**Scientist:** How does a binder grip a site where exposed hydrophobic side chains sit among acidic residues and loop backbone that needs hydrogen-bond partners? The target is a histidine triad nucleotide-binding protein from Nakamurella antarctica.

Its sequence is: MSVEEREFCVFCAIAAGDLPADIVSRSDDVLAFRDLAPKAPTHILLIPTEHYANAAELACARPATAAQLISMAASIAAEEGVGDGYRLIFNTGEKGGQTVFHAHLHLLAGRGMPGF

The starting minibinder, 94 residues long, is: MKLKKKLRLILNGVEYDAEVYKEGHYTIFLPRGKRTKFKLLYDEIEDEVYILVPSYGNVPPEDLDFSNSIVVITSAERFLKYLKKHGLIIEEVQ

**Colleague:** It needs both greasy and polar contacts. All structures and binding changes here come from a model's predictions, with nothing measured. The binder's strands cover target Phe8, Val10 and Pro20, its helix meets target Asp18, and its loops reach target Glu7 and Thr99. Each mutant is made from and compared with the best design so far, the reference.

**Scientist:** What does Asn58Ser + Arg78Lys + Lys85Arg do to the binder?

**Colleague:** It ranks worse. In the binder's helix, Arg78 hydrogen-bonds to the backbone of target Gly17 and Asp18, whereas lysine keeps the charge but finds no lasting partner. Loop residue Ser58 loses target Glu94, while Arg85 preserves the salt bridge to target Asp18. Either loss could matter.

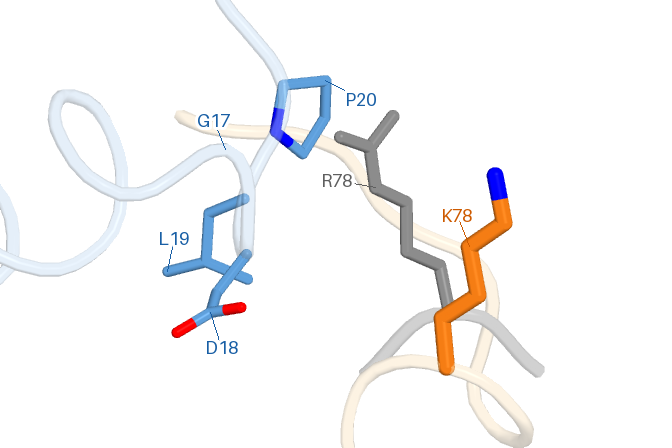
Arg78Lys near target Gly17, Asp18, Leu19 and Pro20, with the old side chain gray, the new one orange and target residues blue. Here and below, any dashes link polar atoms that lie close in one sampled model; a bond that most other predictions lack is treated as absent in the text.

**Scientist:** And Thr36Arg + Asn58Ser + Arg78Lys?

**Colleague:** That comes out far behind in the prediction, with no reliable placement on the target. Two swaps recur from the previous mutant, so suspicion falls on replacing loop residue Thr36, whose small hydroxyl side chain hydrogen-bonds to target Glu7.

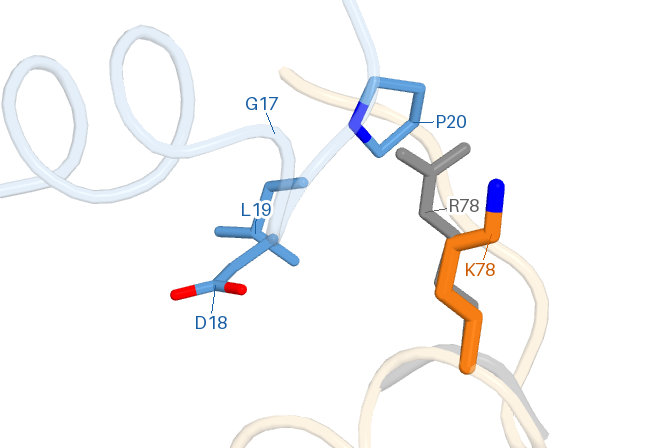
Arg78Lys beside target residues Gly17 to Pro20.

**Scientist:** How about Asn12Gln + Tyr56Phe + Val72Ile?

**Colleague:** It underperforms in silico. The binder shifts, and its loops gain contacts, Gln12 with target Arg6, Phe8 and Cys9, and Phe56 with target Lys39, Ile89 and His106. Strand residue Ile72 trades target Leu19 and Pro20 for Val10, which binder Ile51 and Val71 release. New contacts need not mean a better fit.

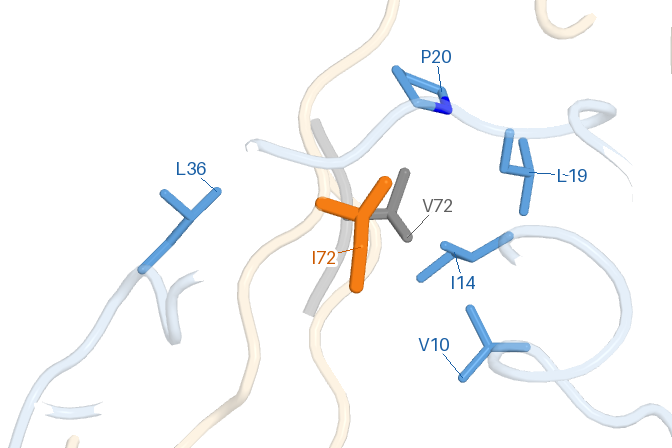
Val72Ile among target Val10, Ile14, Leu19, Pro20 and Leu36.

**Scientist:** What about Ile10Lys + His25Asn + Val72Ile?

**Colleague:** Predicted affinity decreases. Binder positions 10 and 25 have no consistent target contact before or after. Ile72 again takes target Val10 while binder Ile51 and Val71 lose it, suggesting that one extra methyl group disturbs the sheet's packing.

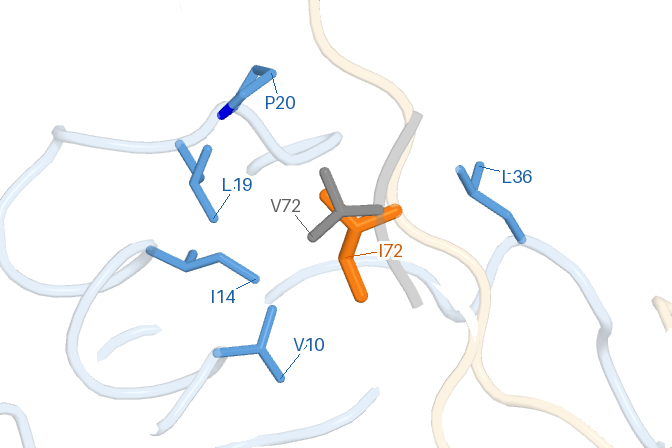
Val72Ile with target Val10, Ile14 and Leu19 nearby.

**Scientist:** How does Ile51Asp + Ile73Phe + Arg78Asn fare?

**Colleague:** It ranks far worse, and its docking is uncertain. Binder Ile51 lies against target Phe8 and Val10, where burying a carboxylate is probably costly. Enlarging binder Ile73 beside target Leu36, or shortening Arg78 in the helix, may contribute.

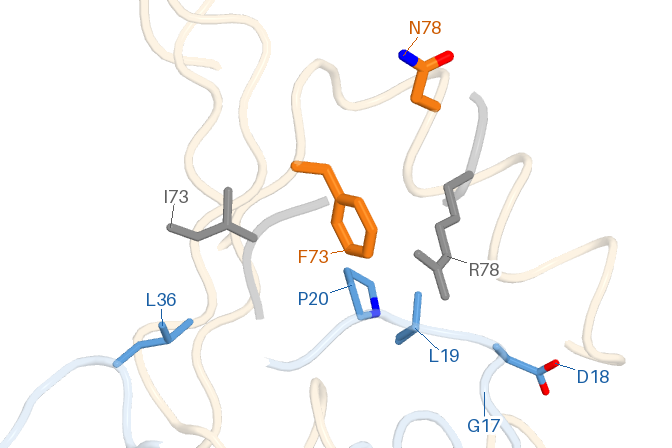
Arg78Asn + Ile73Phe, laid onto the reference pose, near target Asp18, Pro20 and Leu36.

**Scientist:** And Asn68Ile + Val72Leu + Arg78Ala?

**Colleague:** Those are expected to hurt badly. Binder Ala78 cannot make arginine's hydrogen bonds and only grazes target Leu19. Binder Leu72 exchanges target Pro20 for Val10, and loop position 68 loses its faint contacts. Enlarging Val72 again accompanies a loss, though it is never changed alone.

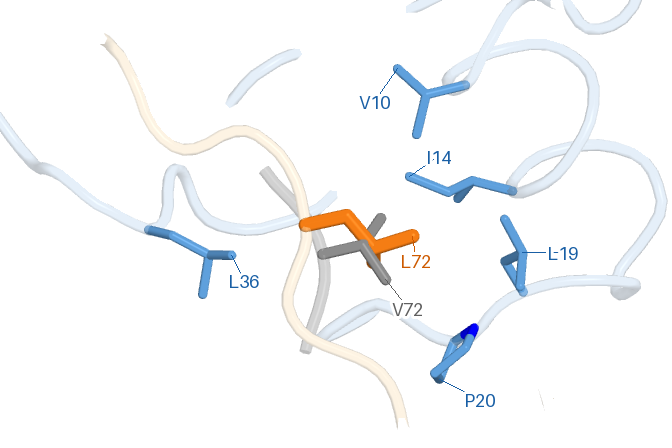
Val72Leu among target Val10, Ile14, Leu19 and Pro20.

**Scientist:** What happens with Gly13Trp + Asn58Glu?

**Colleague:** Predicted affinity decreases sharply, and no dependable complex emerges. Binder Gly13 sits in a loop skimming target Glu4, where tryptophan may not fit. Binder Glu58 would bring negative charge toward target Glu94, so repulsion is also plausible.

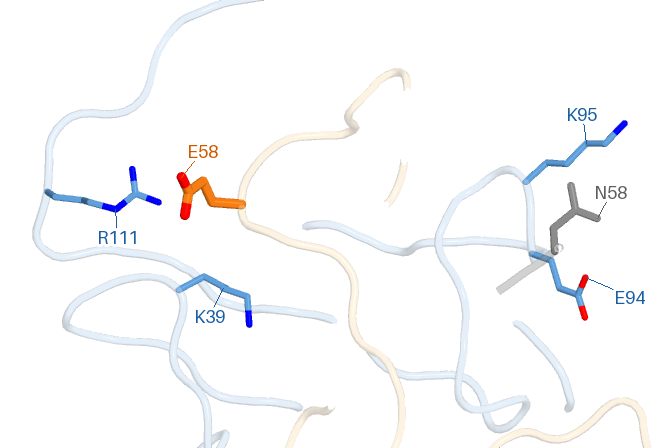
Asn58Glu, laid onto the reference pose, near target Lys39, Glu94, Lys95 and Arg111.

**Scientist:** And Ile51Tyr alone?

**Colleague:** It comes out far behind in the prediction, without a trustworthy pose. Isoleucine on this strand nestles against target Phe8 and Val10, and a rigid, hydroxyl-tipped ring is probably too large or too polar there.

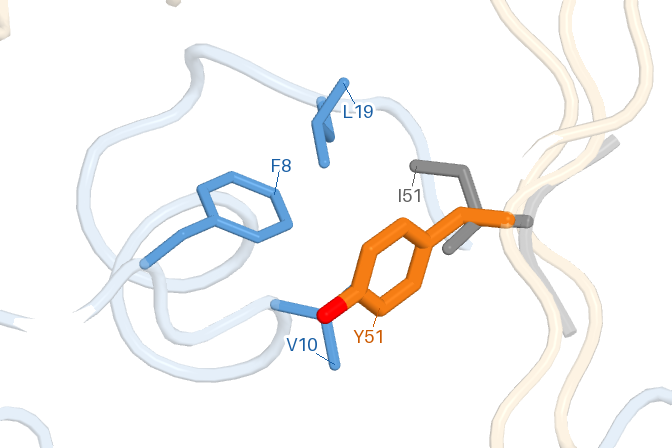
Ile51Tyr beside target Phe8, Val10 and Leu19.

**Scientist:** What about Phe38Met?

**Colleague:** It outperforms the start in silico and becomes the reference. Both side chains reach from their strand to target Phe8, although binder Ile51 now loses that ring. Flexible methionine may mould to it better, but the contacts alone don't explain the gain.

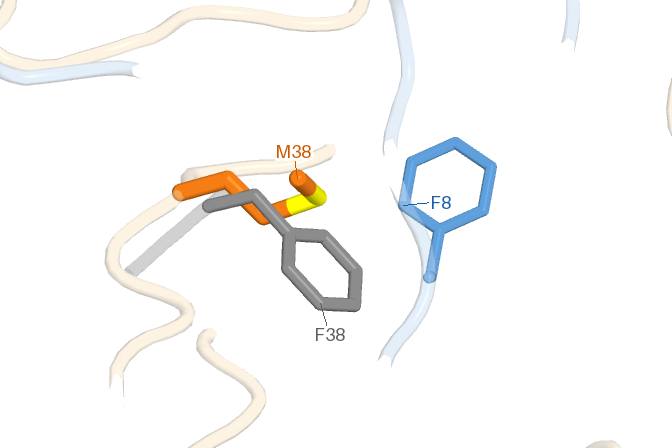
Phe38Met against target Phe8.

**Scientist:** How does Tyr56Glu + Arg78Ile compare?

**Colleague:** Predicted affinity increases, and both swaps carry forward. Loop residue Tyr56 only brushes target Thr99, whereas glutamate hydrogen-bonds to target Asn91, His104 and His106, a polar cluster suited to a carboxylate. Binder Gly57 also gains a backbone hydrogen bond with target Gly97. Binder Ile78 gives up arginine's bonds, so the loop is the likelier source of the gain.

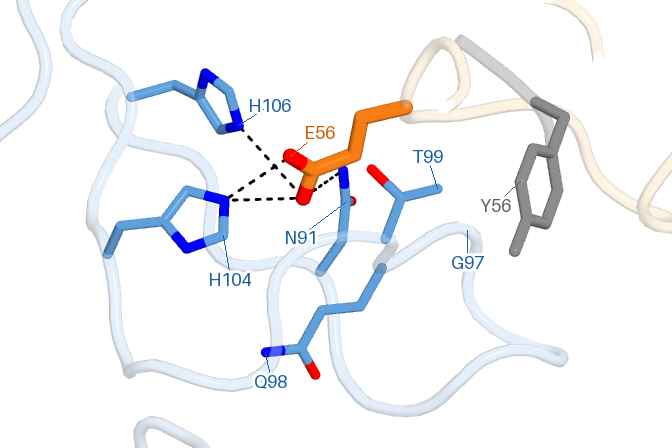
Tyr56Glu near target Asn91, His104 and His106, with the old binder laid onto the new pose.

**Scientist:** And Met38Phe + Val59Pro + Phe66Tyr?

**Colleague:** This mutant ranks worse. It undoes the favorable methionine swap, and in the binder's loop Pro59 loses target Gly96 while Pro61 loses target Glu94, perhaps because the added proline restricts the backbone. Binder position 66 has no steady partner either way.

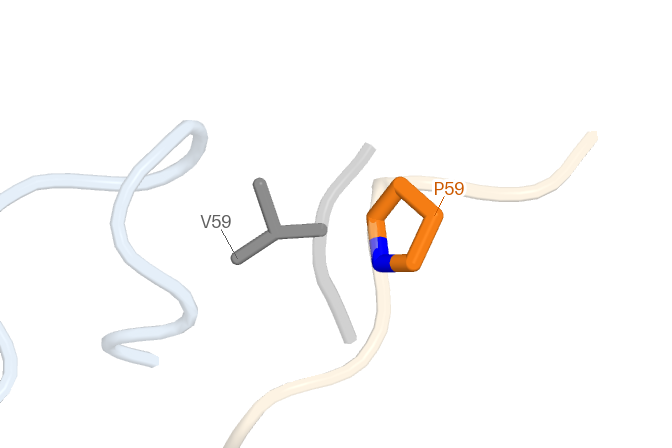
Val59Pro, with the old binder laid onto the new pose and no target residue close enough to draw.

**Scientist:** What does Pro31Val + Tyr50Ile + Ser55Lys do?

**Colleague:** It comes out ahead in the prediction, making a new reference. Loop residue Ser55 hardly reaches the target, but the longer, positive lysine forms a salt bridge with target Asp35 and hydrogen-bonds to the backbone of target Ala37. Its own backbone bonds to target Thr99, and binder Glu56 now pairs with target Lys39. The two strand swaps make no lasting target contact, though they could help indirectly.

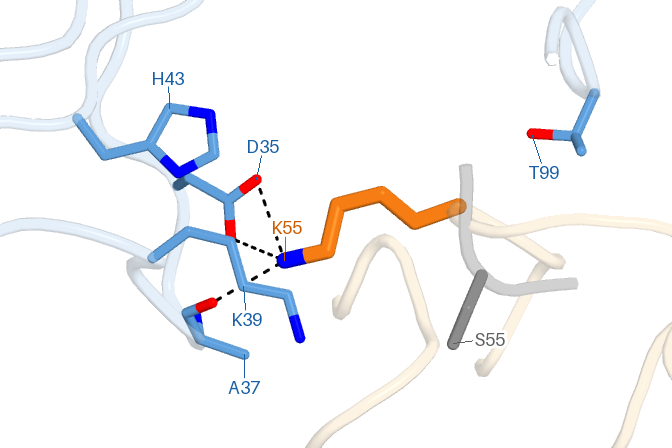
Ser55Lys with target Asp35, Ala37, Lys39 and Thr99.

**Scientist:** And Arg35Val + Lys55Arg + Ser67Phe?

**Colleague:** It underperforms badly in silico, with no convincing arrangement. All three swaps alter engaged binder loops: Arg35 rests on target Glu4 and Phe101, Lys55 pairs with target Asp35, and Ser67's backbone bonds to target Lys39. The blame can't be divided among them.

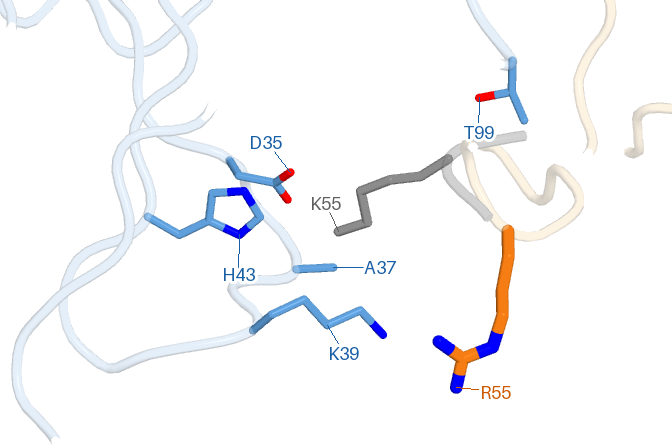
Lys55Arg, laid onto the reference pose, near target Asp35, Ala37 and Thr99.

**Scientist:** What about Glu56Asp?

**Colleague:** That is expected to hurt. The shorter acid hydrogen-bonds to target Asn91, Thr99, His104 and His106, but loses the salt bridge to target Lys39. Packing by binder Pro54, Lys55 and Ile73 also diminishes. Those losses, or the cost of stripping water from the carboxylate, may outweigh the new bonds.

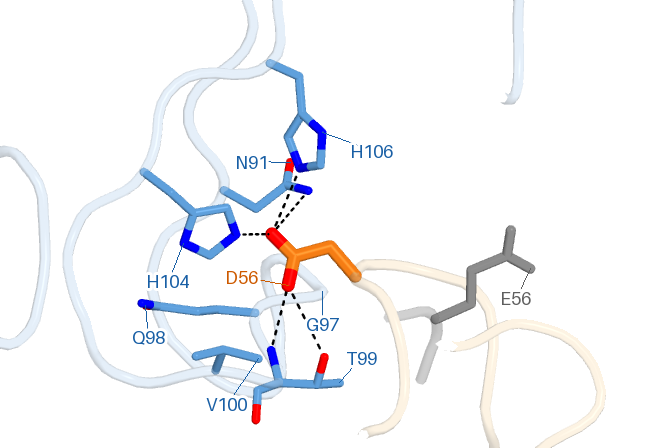
Glu56Asp among target Asn91, Thr99, His104 and His106.

**Scientist:** How does Thr36Ile + Met38Phe + Ile78Arg fare?

**Colleague:** It ranks about level, so the reference stays. Binder Arg78 regains its bonds to target Gly17 and Asp18, while binder Ile36 replaces hydrogen bonds to target Glu7 with packing against Glu7 and Phe8. Binder Phe38 still meets that ring. Gains and losses may cancel.

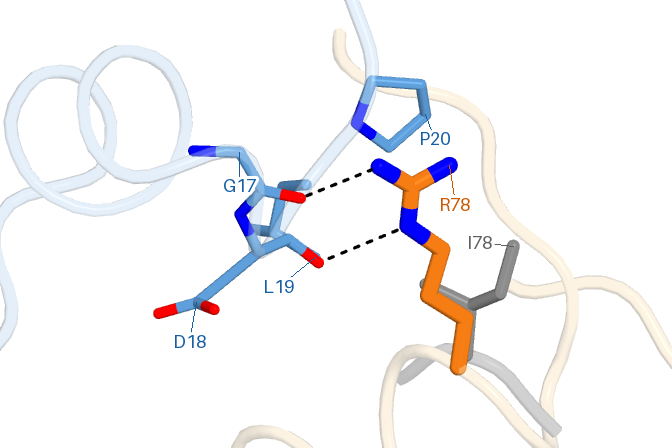
Ile78Arg beside target Gly17, Asp18, Leu19 and Pro20.

**Scientist:** And Tyr16Arg + Gly57Ile + Phe66Met?

**Colleague:** Predicted affinity decreases. Strand residue Arg16 gains a salt bridge to target Glu7 but loses tyrosine's bond to the backbone of target Phe8. Binder residues 34 to 36 also lose their backbone bonds to that glutamate, so arginine may compete for it. Binder Ile57 adds packing around target Gly97, and binder Met66 remains peripheral.

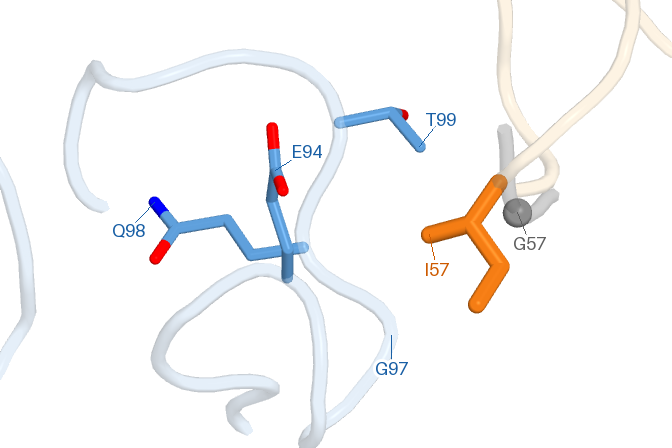
Gly57Ile near target Glu94, Gly97, Gln98 and Thr99.

**Scientist:** What happens with Ser67His + Thr74Tyr + Ile78Leu?

**Colleague:** It ranks far worse and can't be placed with confidence. Strand residue Thr74 fits against target Pro20, where tyrosine may be too bulky. Binder His67 could also disturb the backbone bond to target Lys39, while binder Ile78 has little contact to lose.

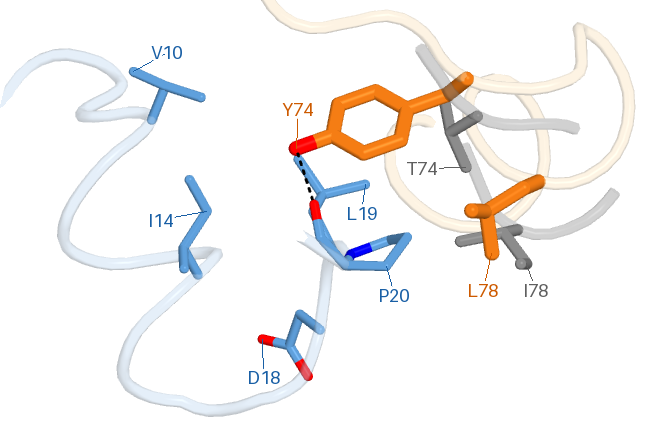
Thr74Tyr + Ile78Leu near target Asp18, Leu19 and Pro20.

**Scientist:** How about Met38Tyr?

**Colleague:** It falls far behind in the prediction. Tyrosine still touches target Phe8 and adds a hydrogen bond to its backbone, but binder Asn12, Arg35 and Ile51 lose contacts with target Arg6, Glu4 and Leu19, respectively. Accommodating the ring and its hydroxyl may unsettle the surrounding interface.

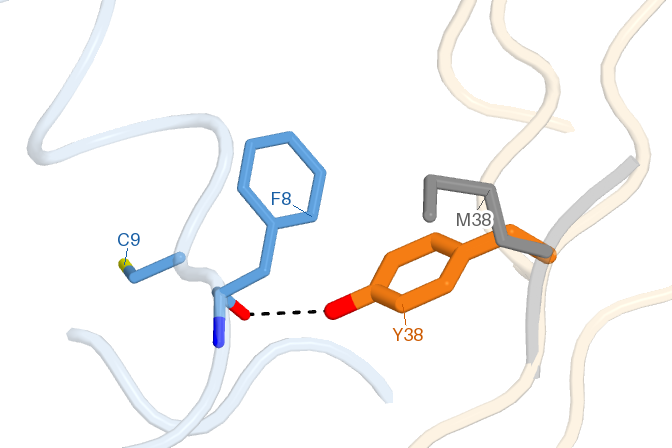
Met38Tyr beside target Phe8 and Cys9.

**Scientist:** Which design is best overall?

**Colleague:** The one carrying Pro31Val + Phe38Met + Tyr50Ile + Ser55Lys + Tyr56Glu + Arg78Ile. It ranks far better than the start, with a confidently predicted interface.

Its sequence is: MKLKKKLRLILNGVEYDAEVYKEGHYTIFLVRGKRTKMKLLYDEIEDEVIILVPKEGNVPPEDLDFSNSIVVITSAEIFLKYLKKHGLIIEEVQ

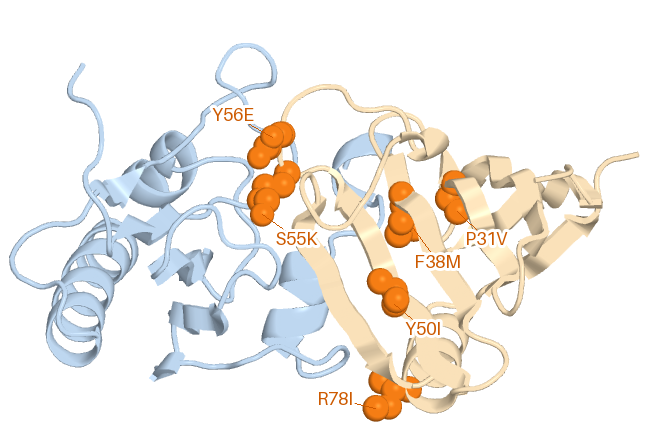
The whole final complex, with the target pale blue, the binder pale orange and side chains that differ from the start as orange spheres.

**Scientist:** So what does this target want from a binder?

**Colleague:** The predictions favor modestly sized side chains over its hydrophobic patch. Single swaps support methionine over aromatic rings at binder position 38, against target Phe8, and isoleucine over tyrosine at 51. Combined swaps suggest, less firmly, keeping binder Val72 and Thr74 small beside target Pro20.

Around that patch, they favor complementary charges with enough reach: binder Lys55 for target Asp35, and glutamate rather than aspartate at binder position 56 for target Lys39. The best design also retains binder Tyr16 and Tyr82 at target Phe8, binder Lys85 at target Asp18, and hydrogen bonds from binder loop 34 to 36 to target Glu7. Arginine at binder position 78 appears dispensable.

The predictions argue against extra bulk or buried charge on the sheet's packing face, and against new polar contacts that come at the expense of existing ones.